# A minibinder against a CENP-V/GFA domain protein from Rhodosorus marinus

The surface this binder covers is made mostly of loops, with aromatic side chains in the middle and a more polar, strand-containing edge to one side. It belongs to a CENP-V/GFA domain-containing protein from Rhodosorus marinus. Every structure and binding outcome here is computed, and none has been checked by experiment.

Target sequence: MWLECTKEKKANMAQELKNKDGMVIEGSCHCGKVKIKFISYTPCPFNVCHCHTDTKTAGAYTVNIMGVTSSLEVTGKEHLQTYRAVLENPDGTTKLSQHERKFCSHCASYLYAWDERWAAAFYPFYSCIDTPLPAIPTVQQSHMMLESKMDFILVPPGVPSENMFEQFPNRSIAKWHRDHGYFVPDDVPS

Starting binder, 66 residues: MPSRRRDRQVTVEEFIEMLREADTLEDAREIVMYFVVHGGRDEVTFSEEDLEGLSPEIRALLRRVF

The binder's second helix does most of the covering. It runs from the target's Leu87, Lys95 and Ser97, past His99, Trp118 and Tyr123, to a hydrophobic patch formed by Met144, Met145, Phe168, Pro169 and Ile173. Swaps always refer to the binder, and each candidate is built on the running best and compared with it.

## The polar edge and the hydrophobic patch

The first candidate combines R8N and E30S, and is predicted to strengthen binding. In the binder's N-terminal loop, Arg8 has no lasting contact, while Asn8 grazes the target's Trp118. On the second helix, Ser30 gives up the glutamate's hydrogen bond to target Ser97 and only brushes Arg117. Elsewhere, binder Asp7 gains a salt bridge to target Arg178. The gain cannot be assigned to either swap, but both are carried forward.

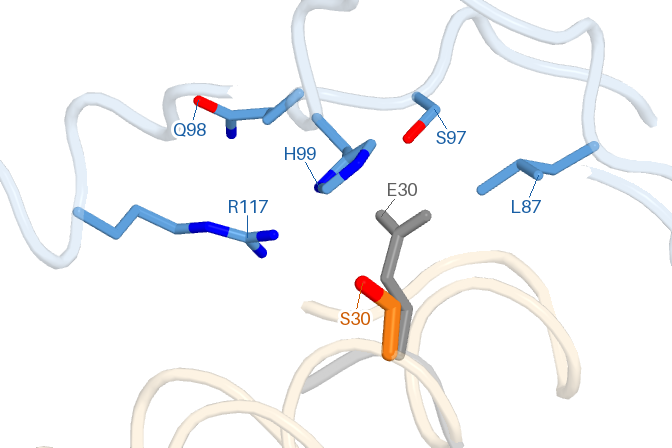
E30S, with the old side chain in gray, the new one in orange, and target residues including Ser97, His99 and Arg117 in blue. In every panel, a dashed line is a polar contact in that particular model; the discussion ignores those that don't recur across predictions.

With L25I and V32I, predicted binding is essentially unchanged. Position 25 makes no steady contact with either side chain, and Ile32 rests against the target's Phe168 just as valine does. That contact seems to accommodate one more carbon without rewarding it, and the running best stays as it is.

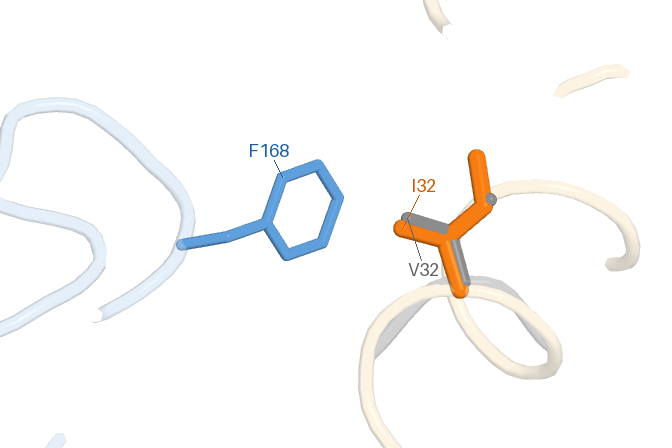
V32I beside the target's Phe168.

The candidate carrying M33F and V37W is predicted to bind worse. In the running best, Met33 lies among the target's Met144, Met145, Phe168 and Pro169, while Val37 contacts Ile173 and shares a backbone hydrogen bond with it. The new complex cannot be modelled reliably. Two large, rigid rings may be too much for a patch that a flexible methionine and a small valine already cover.

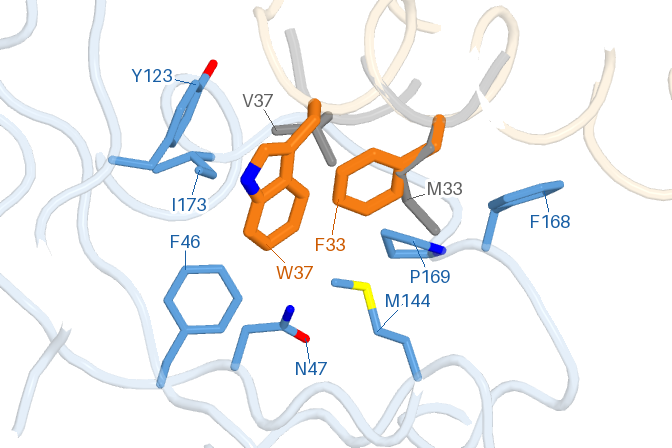
V37W and M33F among target residues including Met144, Phe168, Pro169 and Ile173.

## The loops flanking the second helix

T24W together with R41L is also predicted to weaken binding. Thr24, just before the helix, sits against the target's Asn89, and Arg41, just after it, lies along Pro169 and Asn170. No dependable binding arrangement emerges for this candidate. Both swaps put hydrophobic side chains beside a target asparagine, which may be a poor match.

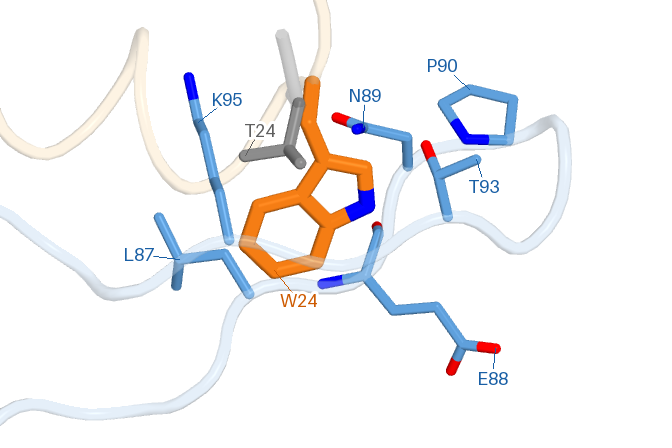
T24W near the target's Leu87, Asn89, Pro90 and Lys95.

## The aromatic centre

Predicted affinity decreases with Y34F, D42E and V65M. The binder's Tyr34 hydrogen-bonds to target His99 and nestles against Asp115, Trp118 and Tyr123. Asp42 only skims target Asn170, and Val65, on the third helix, meets Phe168. Phenylalanine lacks the hydroxyl of tyrosine, but with three swaps and an uncertain placement of the binder, the loss cannot be traced to that.

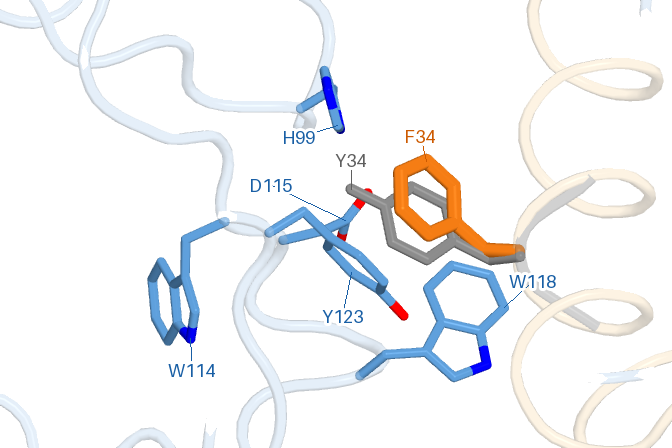
Y34F with the target's His99, Asp115, Trp118 and Tyr123.

Y34M with V36S leaves predicted binding about where it is. Met34 loses the bond to the target's His99 but still reaches Asp115, Trp118 and Tyr123. Ser36 trades valine's contact with target Pro169 for glancing ones with that residue and its neighbours. The His99 hydrogen bond therefore appears dispensable in this setting. Neither swap is kept.

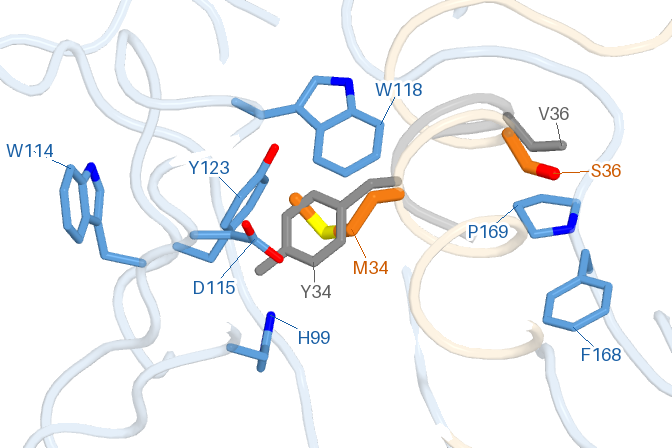
Y34M and V36S, with target residues including His99, Trp118, Tyr123 and Pro169.

For Y34N and V37Q, predicted affinity again holds level. Of the tyrosine's target partners, the shorter Asn34 retains only Trp118. Gln37 preserves both the contact and the backbone bond with Ile173, a bond that needs no particular side chain. Binder Asn8 also draws closer to target Trp118 and Ala120, which may offset the losses. The running best is retained.

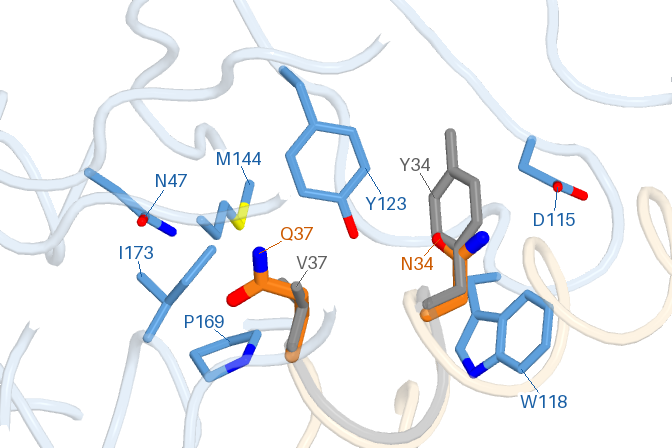
V37Q and Y34N near the target's Trp118, Tyr123, Pro169 and Ile173.

Pairing N8D with Y34W gives what is expected to be a weaker binder. Asp8 puts a charge where asparagine lightly touches the target's Trp118, and Trp34 puts a larger ring into the tyrosine's place between His99, Trp118 and Tyr123. Crowding is plausible, since smaller residues are tolerated at position 34, but the modelled complex is too uncertain to show it.

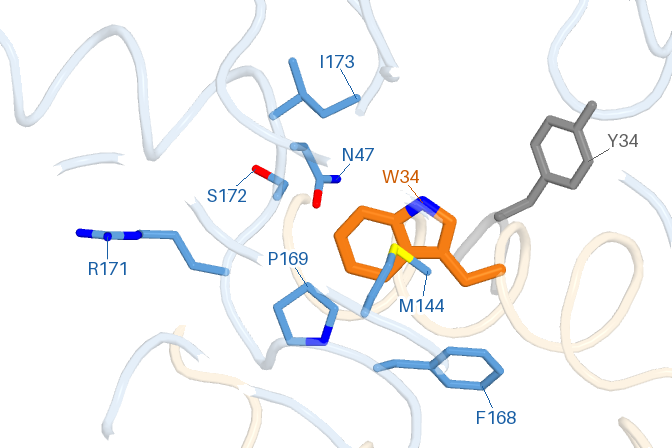
Y34W, drawn with target residues including Met144, Phe168, Pro169 and Ile173.

## Along the second helix and out to the N-terminal loop

S30E and G39V together are predicted to strengthen binding greatly. Where Ser30 only brushes the target's Arg117, the restored glutamate forms a salt bridge with it, hydrogen-bonds to Ser97 and lies against His99. Val39, like the glycine, makes only faint contact with target Ser172.

The contacts point toward Glu30, whose long acidic side chain suits these polar partners. However, the first candidate gains while removing it, so its value may depend on context, and Val39 may contribute too. Both swaps join the running best.

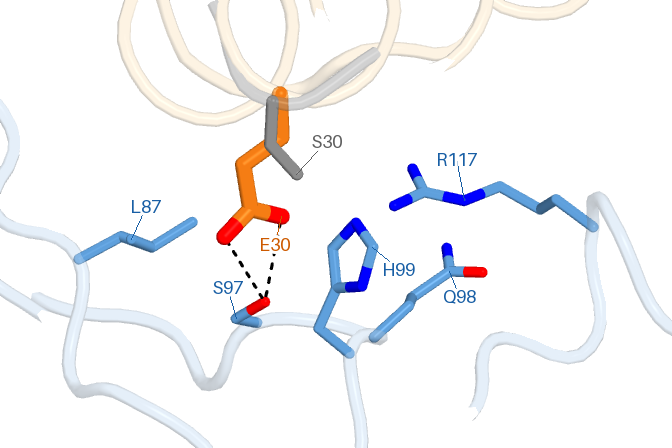
S30E beside the target's Leu87, Ser97, His99 and Arg117.

With R5Y and F35L, predicted binding is reduced. Arg5 has no steady partner, whereas Tyr5 makes extensive contacts, including with the target's Tyr41, Thr42, Met66 and Val188. But the binder shifts. Leu35 loses the contact that Phe35 makes with target Trp118, binder Val10 and Met18 also leave that ring, and Met33 leaves Pro169. New contacts at the periphery apparently fail to make up for these central ones.

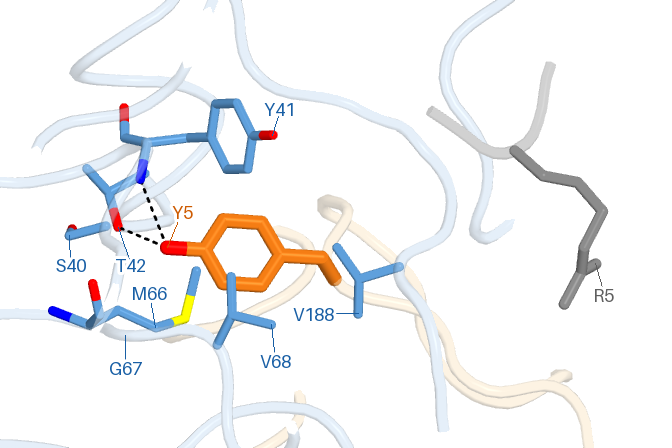
R5Y, with the old binder laid onto the new pose, near the target's Tyr41, Thr42, Met66 and Val188.

A candidate with D7N, T24D and V37I is predicted to bind better. Asp7 has no steady contact at this stage, and Asn7 lightly meets the target's Ala120 and Asp186 to Val188, where a neutral amide may sit more comfortably than an acid. Asp24 turns threonine's simple contact with target Asn89 into a hydrogen bond and stays beside Lys95. Ile37 keeps valine's interactions with Ile173.

Nearby, the backbones of binder Ala22 and Glu26 gain hydrogen bonds to target Lys95 and Asn89 respectively, although Asp23 loses its salt bridge to Lys95. All three swaps are carried forward, their separate shares unknown.

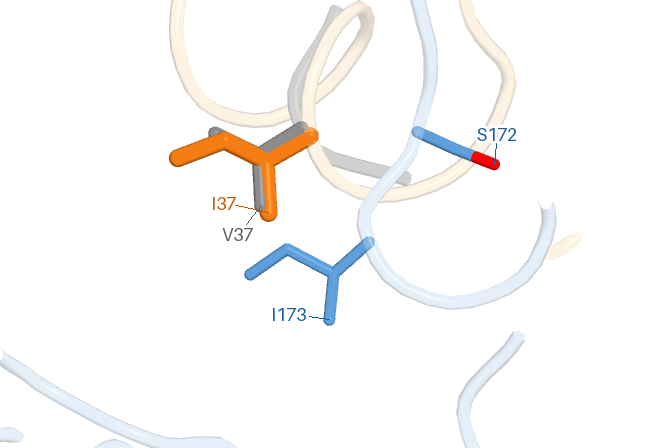
V37I next to the target's Ser172 and Ile173.

Predicted affinity decreases sharply with R4S and H38V. Position 4 has no steady contact before or after. His38, in contrast, fits against the target's Met66, Trp118 and Tyr123 and hydrogen-bonds to Tyr123. Of these partners Val38 keeps only Trp118, adding a backbone bond to Ser190, and binder Tyr34 loses Tyr123 as well. The likely cause is the loss of the histidine, which offers both a flat ring and a polar group.

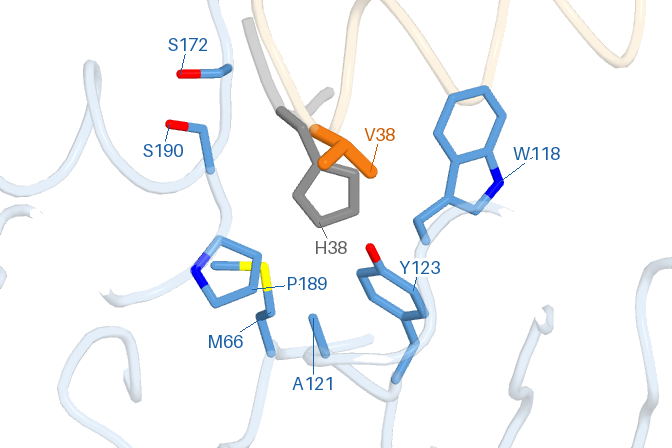
H38V among target residues including Met66, Trp118, Tyr123 and Ser190.

The combination of M1V, V36Q and I37V is expected to be a much weaker binder. Position 1 stays clear of the target. Gln36 replaces valine's nonpolar contact with target Pro169 by a hydrogen bond to its backbone, while Val37 still holds Ile173 and also reaches Met144 and Pro169. At the polar edge, binder Ala22 and Asp24 let go of Lys95. Since serine is tolerated at position 36, glutamine's length is a likelier problem than its polarity, but the contacts do not clearly explain so large a drop.

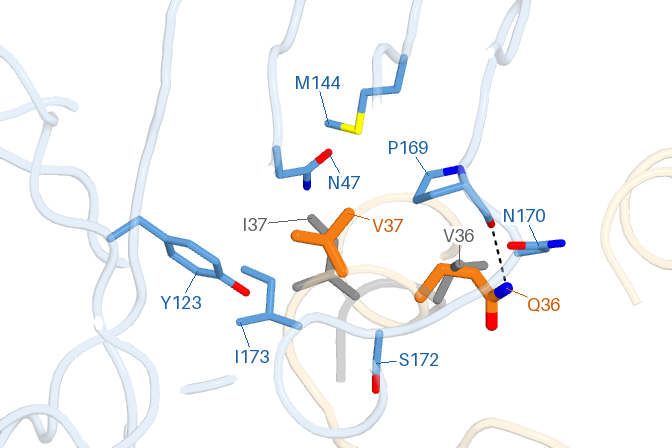
I37V and V36Q near the target's Met144, Pro169, Asn170 and Ile173.

S3K, R4D and R6P, all in the N-terminal loop, are predicted to strengthen binding. Neither Ser3 nor Arg4 has a steady contact. Lys3 now lies against the target's Ala119 and forms a backbone hydrogen bond with Ala120, and Asp4 grazes Ala120 and Pro189. Pro6 settles onto target Asp187 and Val188, where arginine makes only fleeting contact with Asp187 and Ala120. Binder Asn7 also gains hydrogen bonds to the backbones of Trp118 and Ser190. Proline's rigidity may help order the loop, though no swap is tested alone. All three are kept.

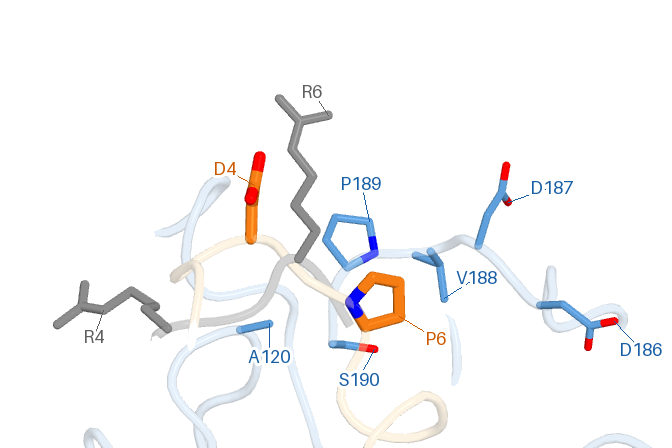
R6P and R4D, with the old binder laid onto the new pose, near the target's Ala120, Asp187, Val188 and Pro189.

With A22R and Y34W, predicted binding is greatly reduced. Ala22, on the first helix, bonds through its backbone to the target's Lys95, whereas Arg22 brings a positive charge close to both Lys95 and Arg117. Binder Glu26 and Asp27 also lose their hold on Asn89 and Lys95 respectively. Trp34 keeps the tyrosine's contacts, including the His99 hydrogen bond. Charge repulsion is thus the more visible explanation, although both candidates carrying Trp34 fare worse.

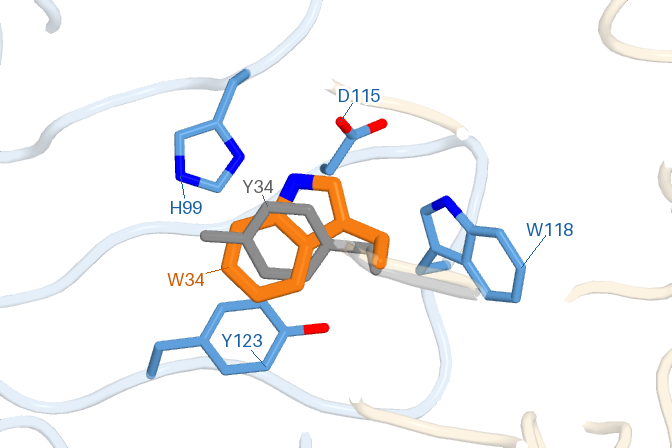
Y34W with the target's His99, Asp115, Trp118 and Tyr123.

## The whole interface

The best design overall is the candidate that adds S3K, R4D and R6P. It also carries D7N, R8N, T24D, V37I and G39V, with the original Glu30 restored. Its interface is modelled with confidence, and it is predicted to bind far better than the starting design.

Final sequence: MPKDRPNNQVTVEEFIEMLREADDLEDAREIVMYFVIHVGRDEVTFSEEDLEGLSPEIRALLRRVF

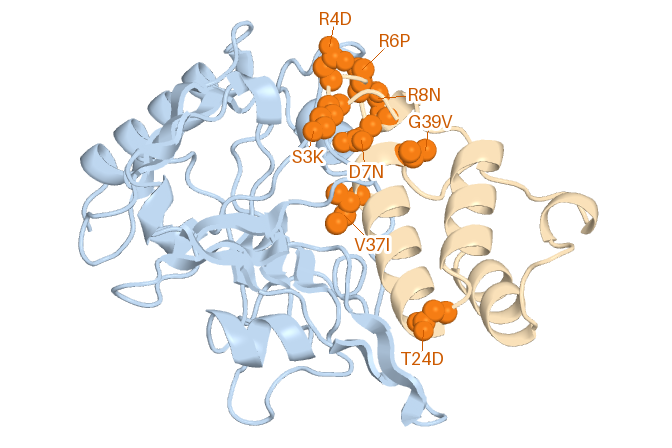
The final complex, with the target in pale blue, the binder in pale orange and side chains that differ from the start as orange spheres.

At the polar edge, the predictions favor acidic binder residues: Asp24, Asp27 and Glu30 facing the target's Asn89, Lys95, Ser97 and Arg117, with no positive charge at position 22. At the centre, they favor keeping His38 against target Tyr123, and Val10, Met18 and Phe35 around Trp118. Position 34 tolerates side chains smaller than tyrosine, but no replacement is predicted to improve on it.

On the hydrophobic patch, the predictions favor moderately sized aliphatic residues, namely the binder's Val32, Met33, Val36 and Ile37, and disfavor large rings at positions 33 and 37 together. They also favor an N-terminal loop with Lys3, Pro6 and Asn7 that bonds to the target's backbone, so long as it leaves the binder seated on Trp118. Because every candidate changes several residues, these preferences are inferences from combinations.